User: How can a small helical binder cover a greasy cavity while satisfying the charged and polar groups around its rim? My target is the Heme-NO-binding protein from Ilumatobacter fluminis.

Target sequence: MKGVIFNVVQEVVEDVFGPDAWDEIVRRSGADGAYTSLGSYPDAELGSLVTAAADVAGVTEPEALVLVGRKGFARLGGRHAELLDGADTWMDVLAQLDGIIHPEVQKIYPDAEVPSFRTTTGDRTMQLRYESSRNLCPLAEGLILGMGDHFGTDLTVDHLECVHRGDDSCVLEVVER

Starting minibinder: QKKKTIFEVLKDILKRNAKENPEIVQAALEFFMALFDVFGPLKDDDSDKILDKFLKKFLKEVQ

Modelled complex:
Amino acid sequence: MKGVIFNVVQEVVEDVFGPDAWDEIVRRSGADGAYTSLGSYPDAELGSLVTAAADVAGVTEPEALVLVGRKGFARLGGRHAELLDGADTWMDVLAQLDGIIHPEVQKIYPDAEVPSFRTTTGDRTMQLRYESSRNLCPLAEGLILGMGDHFGTDLTVDHLECVHRGDDSCVLEVVER
Amino acid sequence: QKKKTIFEVLKDILKRNAKENPEIVQAALEFFMALFDVFGPLKDDDSDKILDKFLKKFLKEVQ
Repeated sequence: MKGVIFNVVQEVVEDVFGPDAWDEIVRRSGADGAYTSLGSYPDAELGSLVTAAADVAGVTEPEALVLVGRKGFARLGGRHAELLDGADTWMDVLAQLDGIIHPEVQKIYPDAEVPSFRTTTGDRTMQLRYESSRNLCPLAEGLILGMGDHFGTDLTVDHLECVHRGDDSCVLEVVER
Repeated sequence: QKKKTIFEVLKDILKRNAKENPEIVQAALEFFMALFDVFGPLKDDDSDKILDKFLKKFLKEVQ
């Protein structure tokens, strides 16, 4: 997991719960608490931080991840809005990410099968298959909601399949209202 | 006029700011890498290795 994700968790936690909340969450989790954005850190360390954050906040871990993703997208995008000038809609962002990820991974690992995460695309809807062993589909949901916020588009996200309900993968259905 | 993609905009930001504005370069990379890390190789336990190789190759291509 890249350090930028951990730093976004800190920023969102401090924004929502105040400047003292991060030190408490780090203490409860036993995590390092300091991250270089482009560095790589264990996924389990993110899990420990999210567990502690959810406990402090009195919410579930999926709820904590959705909040981090939604507010995190706004913070990252608010600092670098020019990057999003390459997209007109939330669908454009996801389509371009999918179009970059698949070809670039195959250049590095020619024998790898990296499926498109977009399984169905409609005029105002998209289905995404999130099959990561990291169980980060609530974070992906949060980021998508943040994309909607950025473009002024009201989105709903339904979990057609969910690993937190015992399914083998996450299938998200995103619909413009 | 052709509209640039997010990836093309990222390349332009990096090229324009590489010498004099390292904070802008860092921040654009942070945003892109956060999205790539979450939405990237969804079934691959080596996701960080793939992202590191992608980043190294991408930065070499931009410079």

Reply: It needs to bury hydrophobic side chains without stranding polar ones. All structures and effects of sequence changes here are inferred by computation, not measured. Replaced residues are the binder's, and the partners they touch are the target's.

User: The first round is I6Y, P41A and K43R. Ile6 packs around target Leu83 and Val93; the other two make little contact. How does affinity compare with the starting incumbent?

Reply: It is predicted to match closely, so the incumbent stays. Tyr6 keeps Leu83 but loses Val93, while Arg43 pairs with target Asp98. Gains and losses may cancel.

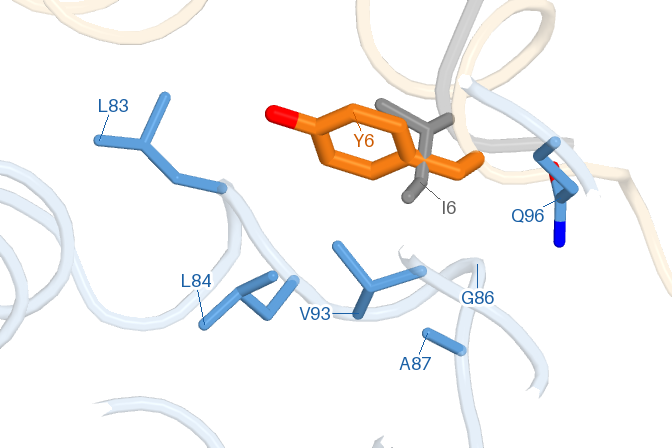
I6Y near target Leu83, Val93 and Gln96, with the old side chain gray, the new orange and target residues blue. Each close-up shows one of several predicted models, with close polar atoms joined by dashes; the discussion ignores those that don't recur across predictions.

User: How do D48N, I50V and K57R affect recognition? Asp48 hydrogen-bonds to target Met1's backbone, Ile50 touches Val105 and Tyr109, and Lys57 grazes Lys107.

Reply: Predicted recognition improves, making this the incumbent. Asn48 adds a hydrogen bond to target Tyr41's backbone, Val50 keeps Tyr109, and Arg57 meets Lys107 despite their like charges. The neutral amide may suit backbone groups, but no replacement is isolated.

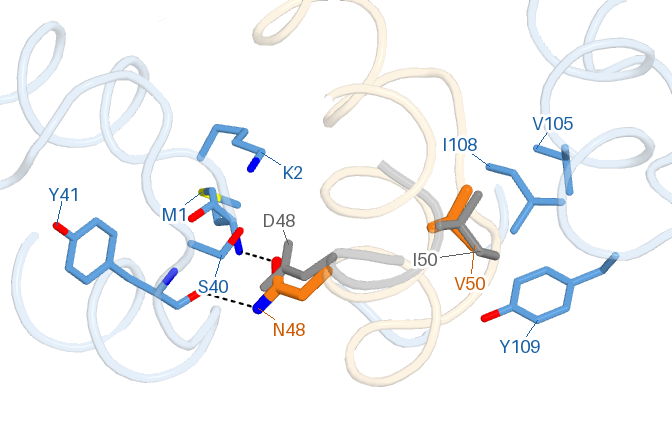
D48N and I50V near target Met1, Tyr41 and Tyr109.

User: Would F31S, D37T and V38I strengthen binding? Phe31 contacts target Phe73, Leu76 and Leu83, Asp37 pairs with Arg134, and Val38 touches Leu139 and Leu143.

Reply: No, it is predicted to weaken. Ile38 keeps its neighbours, but Ser31 retains only Leu76, and Thr37 loses the salt bridge, a plausible cost.

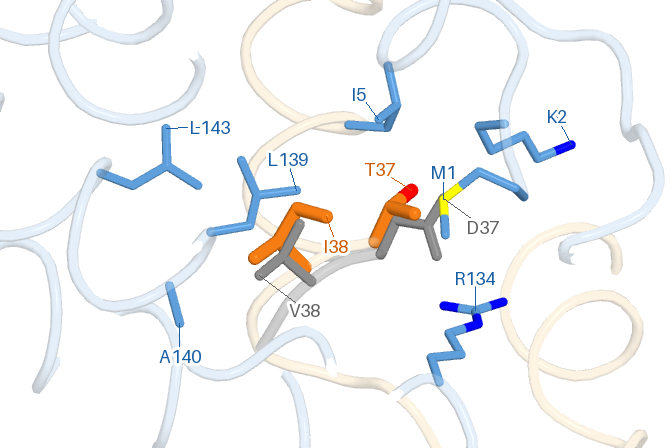
V38I and D37T near target Arg134, Leu139 and Leu143.

User: Would dropping F7K, F39Q and L42T mean missing a better binder? Phe7 touches target Ile100, Phe39 sits among Leu94, Phe117 and Leu143, and Leu42 grazes Glu131.

Reply: No, predicted binding declines sharply. No reliable pose emerges, so contacts cannot explain it, though polar groups on hydrophobic surfaces are probably costly.

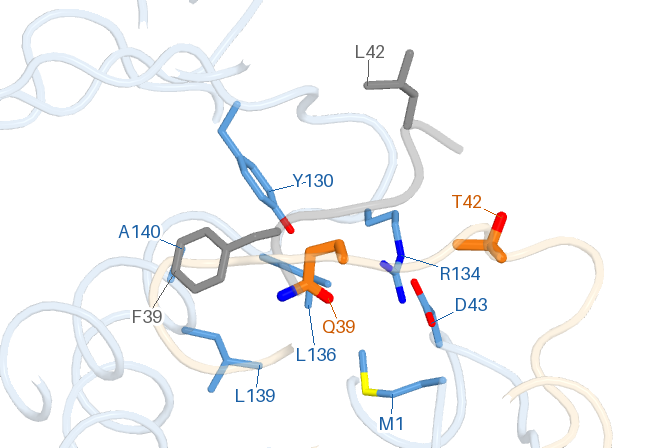
F39Q and L42T, overlaid on the earlier pose, near target Tyr130, Arg134 and Ala140.

User: Is binding worse or better with I6K, L29N and L42M? Ile6 lies against target Leu83 and Val93, Leu29 against Leu38, and Leu42 just reaches Glu131.

Reply: Much worse, the prediction suggests, again without a trustworthy pose. Burying lysine's charge is one possible cause.

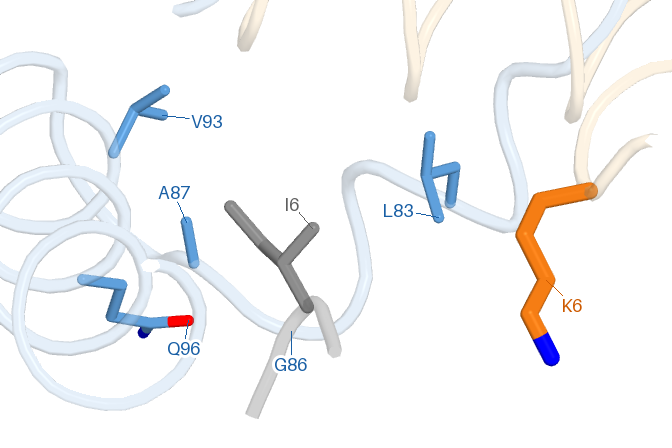
I6K, overlaid on the earlier pose, near target Leu83, Val93 and Gln96.

User: Suppose K4I, Q26F and L51Q are introduced. Lys4 and Gln26 only brush target Gly86 and Ser37, while Leu51 rests on Lys2.

Reply: Modelled binding weakens greatly. Phe26 gains packing on target Ser37 and Leu38, but Gln51 largely leaves Lys2. These modest changes do not explain so large a drop.

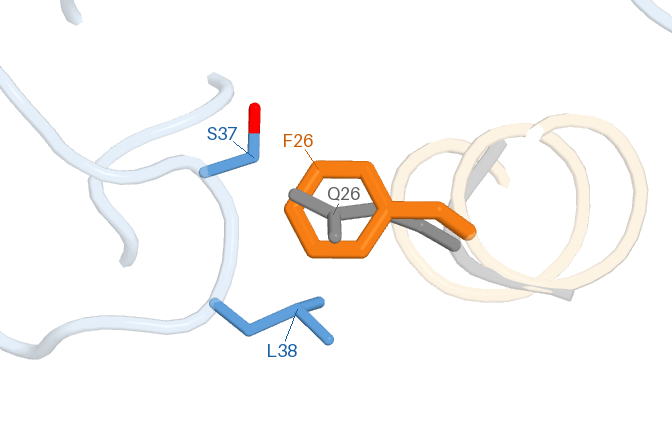
Q26F beside target Ser37 and Leu38.

User: How does affinity compare with E30Y, F31H and F39M? Glu30 pairs with target Arg79, Phe31 covers the Leu76 patch, and Phe39 fills the Leu143 pocket.

Reply: It is predicted to fall far short of the incumbent. Tyr30 loses the salt bridge, His31 loses target Phe73 and Leu83, and Met39 reaches less of the pocket. The losses may compound.

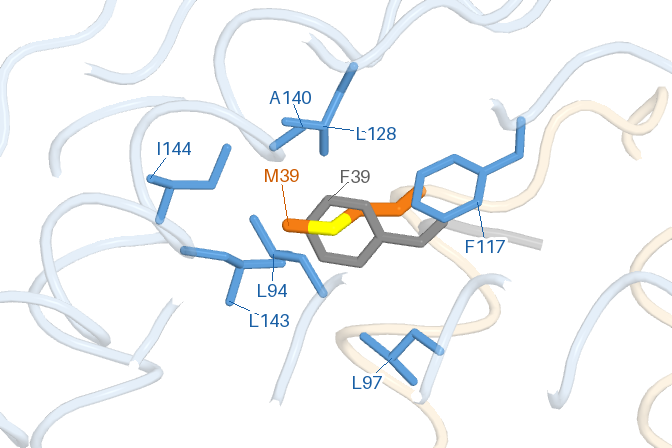
F39M among target Leu94, Phe117 and Leu143.

User: What do E30Q, F39V and R57N do to recognition? The old residues contact target Arg79, the Leu143 pocket and Lys107, respectively.

Reply: Predicted recognition suffers badly. Gln30 keeps a hydrogen bond to target Ser37 but no salt bridge, and Asn57 disengages. Val39 loses Leu94, Phe117 and Met147, probably being too short.

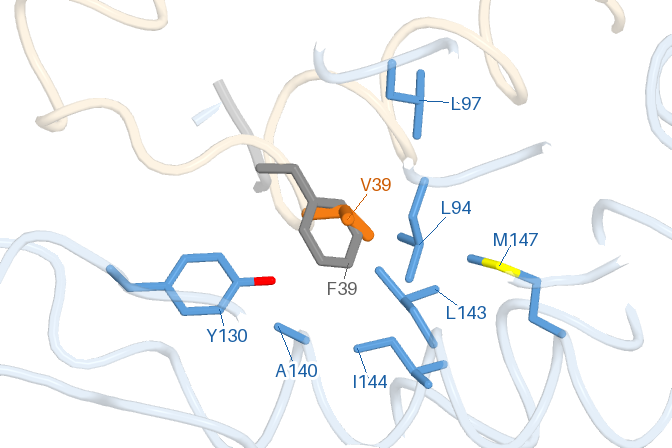
F39V among target Leu94, Leu97 and Leu143.

User: Would K3R, T5N and F7L strengthen binding? Lys3 pairs with target Asp88, Thr5 touches Gln96, and Phe7 touches Ile100.

Reply: Yes, it is predicted to strengthen, and this becomes the incumbent. Arg3 keeps the salt bridge, Asn5 adds Ile100, and Leu7 holds it too. Binder Ile6 now reaches target Leu97, so the first helix may sit better, though the credit cannot be divided.

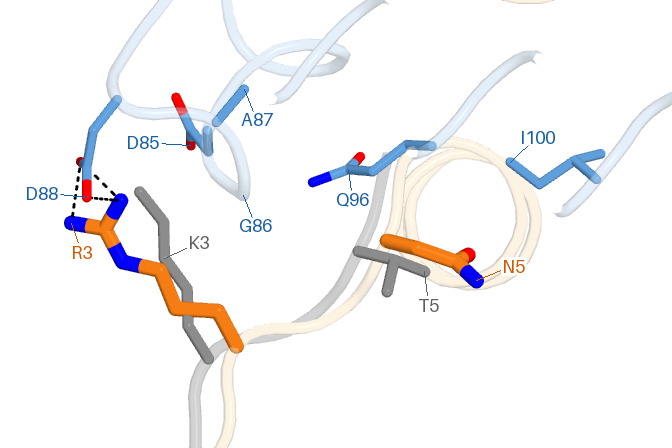
K3R and T5N near target Asp88, Gln96 and Ile100.

User: Would I miss a better binder by dropping V38A, F39I and N48T? Val38 and Phe39 both contact target Ala140 and Leu143, and Asn48 bonds to the Met1 and Tyr41 backbones.

Reply: No, computed binding declines steeply. Ala38 keeps only Leu139, Ile39 loses Phe117 and Met147, and Thr48 loses Tyr41. Shrinking adjacent side chains probably leaves the pocket underfilled.

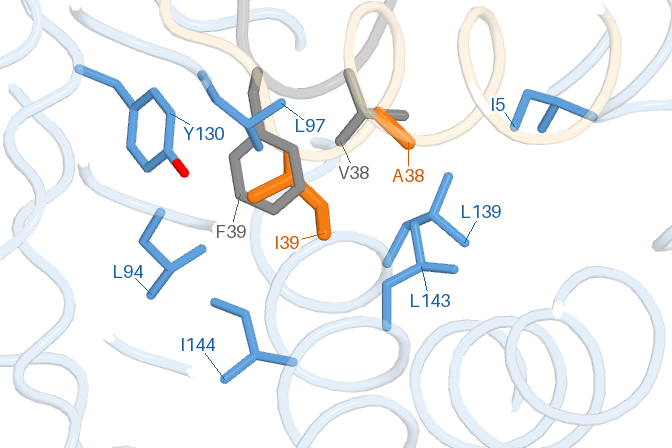
F39I and V38A near target Leu97, Leu139 and Leu143.

User: Is binding worse or better with V9Q, A27Q and F31A? Val9 touches target Glu82 and Leu83, Ala27 grazes His80, and Phe31 spans Phe73 to Leu84.

Reply: Most likely neither, by prediction, so the incumbent stays. Ala31 keeps only Leu76, Gln9 keeps Leu83, and Gln27 gains Arg79. The ring seems dispensable here, unless new contacts compensate.

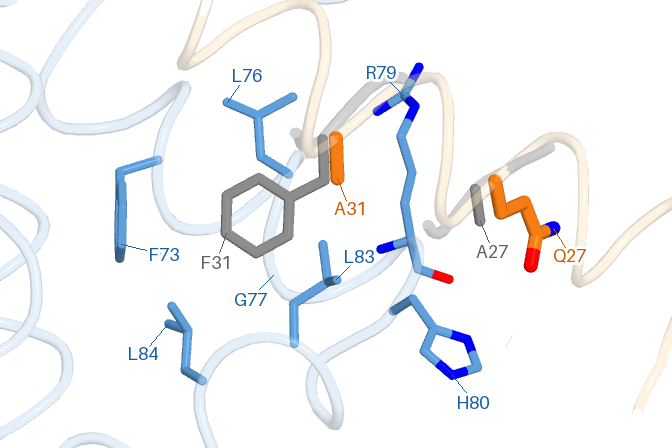
F31A and A27Q near target Phe73, Leu76 and Arg79.

User: Suppose K43E, N48A and L51V go in. Lys43 brushes target Ser133, Asn48 bonds to Met1 and Tyr41, and Leu51 touches Lys2.

Reply: Binding is predicted to weaken. Glu43 hydrogen-bonds to Ser133 and Val51 keeps Lys2, but Ala48 loses both backbone bonds, the likeliest cost.

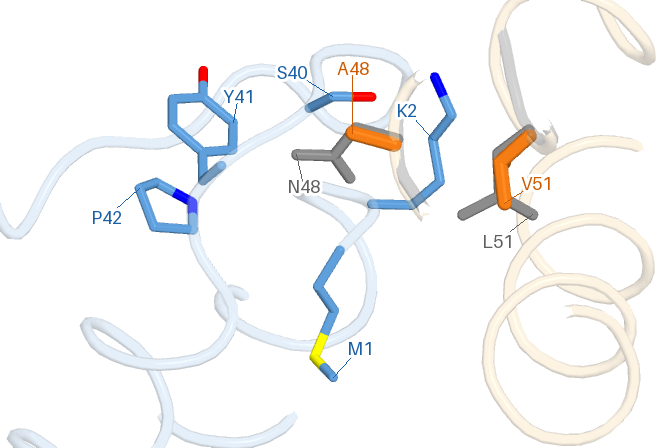
N48A and L51V near target Met1, Lys2 and Tyr41.

User: How does affinity compare with K4E, F36L and D52L? Lys4 grazes target Gly86, Phe36 covers Ile101, Glu104 and Val105, and Asp52 bonds to Lys2 and Ser40.

Reply: Modelled affinity falls well below the incumbent's. Leu36 keeps only Val105, and Leu52 has no lasting partner. Lost aromatic coverage and lost charge pairing may both matter.

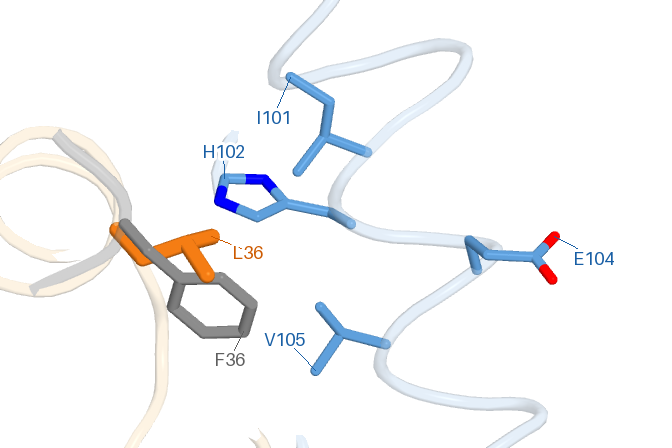
F36L near target Ile101, Glu104 and Val105.

User: How do R3L, F32H and D37N affect recognition? Arg3 pairs with target Asp88, Phe32 touches Ile100, and Asp37 pairs with Arg134.

Reply: Predicted recognition suffers greatly. The pose shifts, both salt bridges vanish, and His32 leaves Ile100. Asn37 keeps the backbone hydrogen bonds, hinting that these cannot substitute for charge.

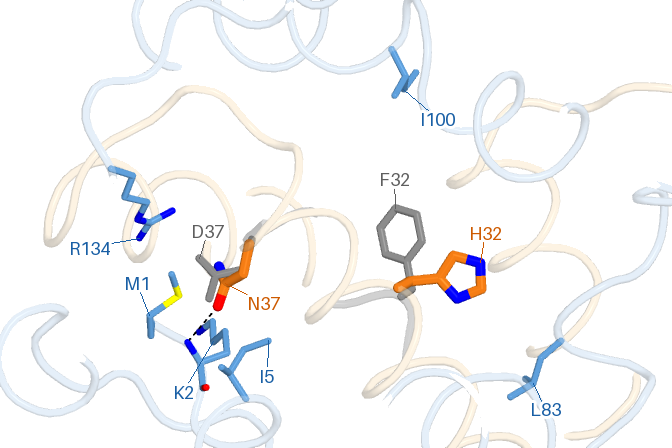
D37N and F32H near target Lys2, Ile100 and Arg134.

User: Would R3K, D37S and S47K strengthen binding? Arg3 pairs with target Asp88, while Asp37 and Ser47 both contact Arg134.

Reply: No, it is expected to weaken. Lys3 preserves its salt bridge, but Ser37 cannot, and Lys47 puts positive charge beside Arg134, which probably repels it.

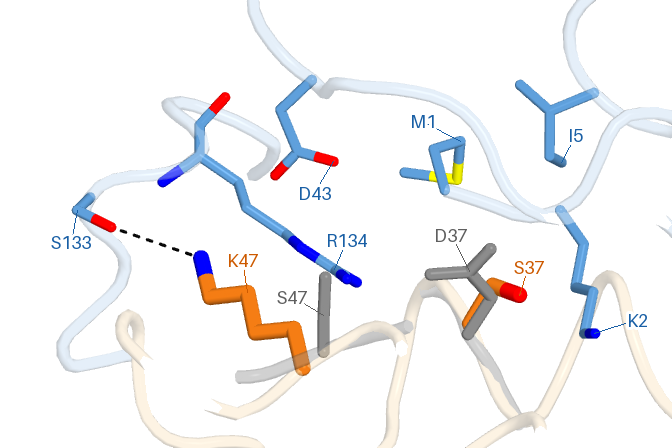
D37S and S47K near target Lys2 and Arg134.

User: Would dropping I6V, F39M and K53R forfeit a better binder? Ile6 touches target Leu83 and Val93, Phe39 fills the pocket, and Lys53 touches Ile108.

Reply: No, predicted binding is about the same, and the incumbent stays. Val6 keeps Leu83, Arg53 keeps Ile108, and Met39 holds Ala140, Leu143 and Ile144. A long, flexible hydrophobe apparently suffices, so F39M alone is unlikely to explain its earlier round's drop.

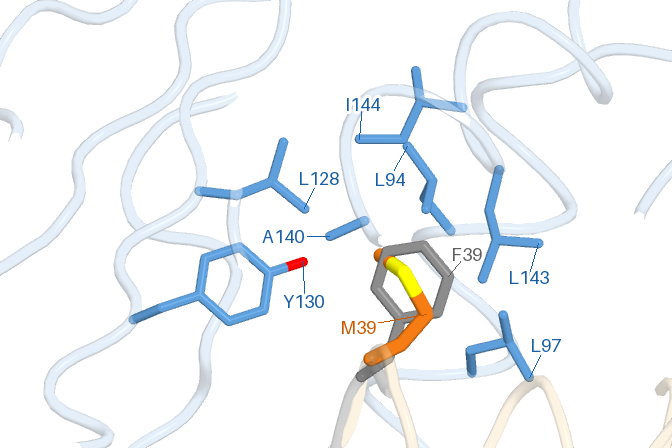
F39M among target Ala140, Leu143 and Ile144.

User: Is binding worse or better with I6V, L10I and R57A? Ile6 and Leu10 both touch target Leu83, and Arg57 now pairs with Glu104.

Reply: Worse, the prediction suggests. Val6 and Ile10 both miss Leu83, and Ala57 loses the salt bridge. Since I6V was just tolerated, its companions or the combination seem responsible.

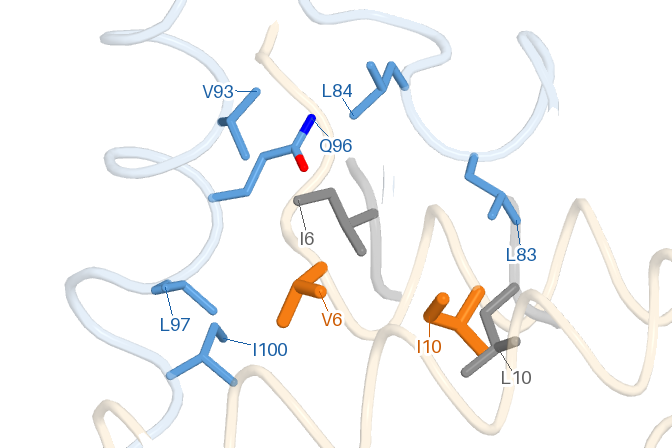
I6V and L10I near target Leu83, Gln96 and Leu97.

User: Which design is best overall, and what does this target want?

Reply: The best carries D48N, I50V, K57R, K3R, T5N and F7L, and is predicted to bind far better than the start.

Final sequence: QKRKNILEVLKDILKRNAKENPEIVQAALEFFMALFDVFGPLKDDDSNKVLDKFLKRFLKEVQ

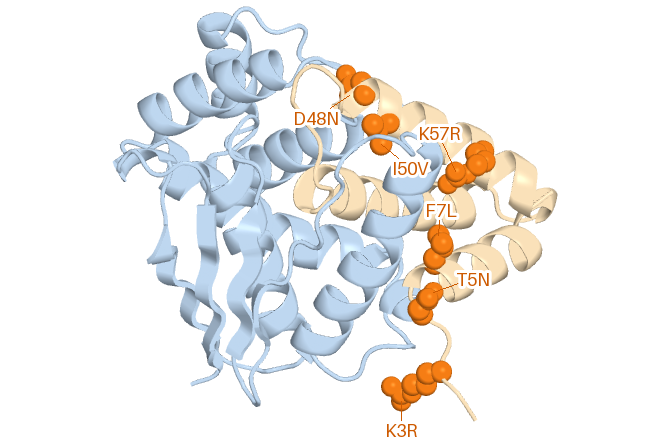
The final complex, with the target pale blue, the binder pale orange and side chains changed from the start as orange spheres.

The predictions favor a hydrophobic centre: binder Phe39, or possibly methionine, with Val38 in the target's Leu143 pocket, Phe36 against Ile101 and Val105, and hydrophobic residues at 6, 7 and 10 facing Leu83 and Ile100. Position 31 can tolerate alanine.

Around the rim, they favor binder Asp37 for target Arg134, Glu30 for Arg79, Asp52 for Lys2, a positive residue at 3 for Asp88, Arg57 for Glu104, and Asn48 for the Met1 and Tyr41 backbones. Because replacements came in groups, each preference is an inference. The predictions disfavor short or polar residues at 39, lysine on hydrophobic patches, and leaving target Arg134 without an acidic partner.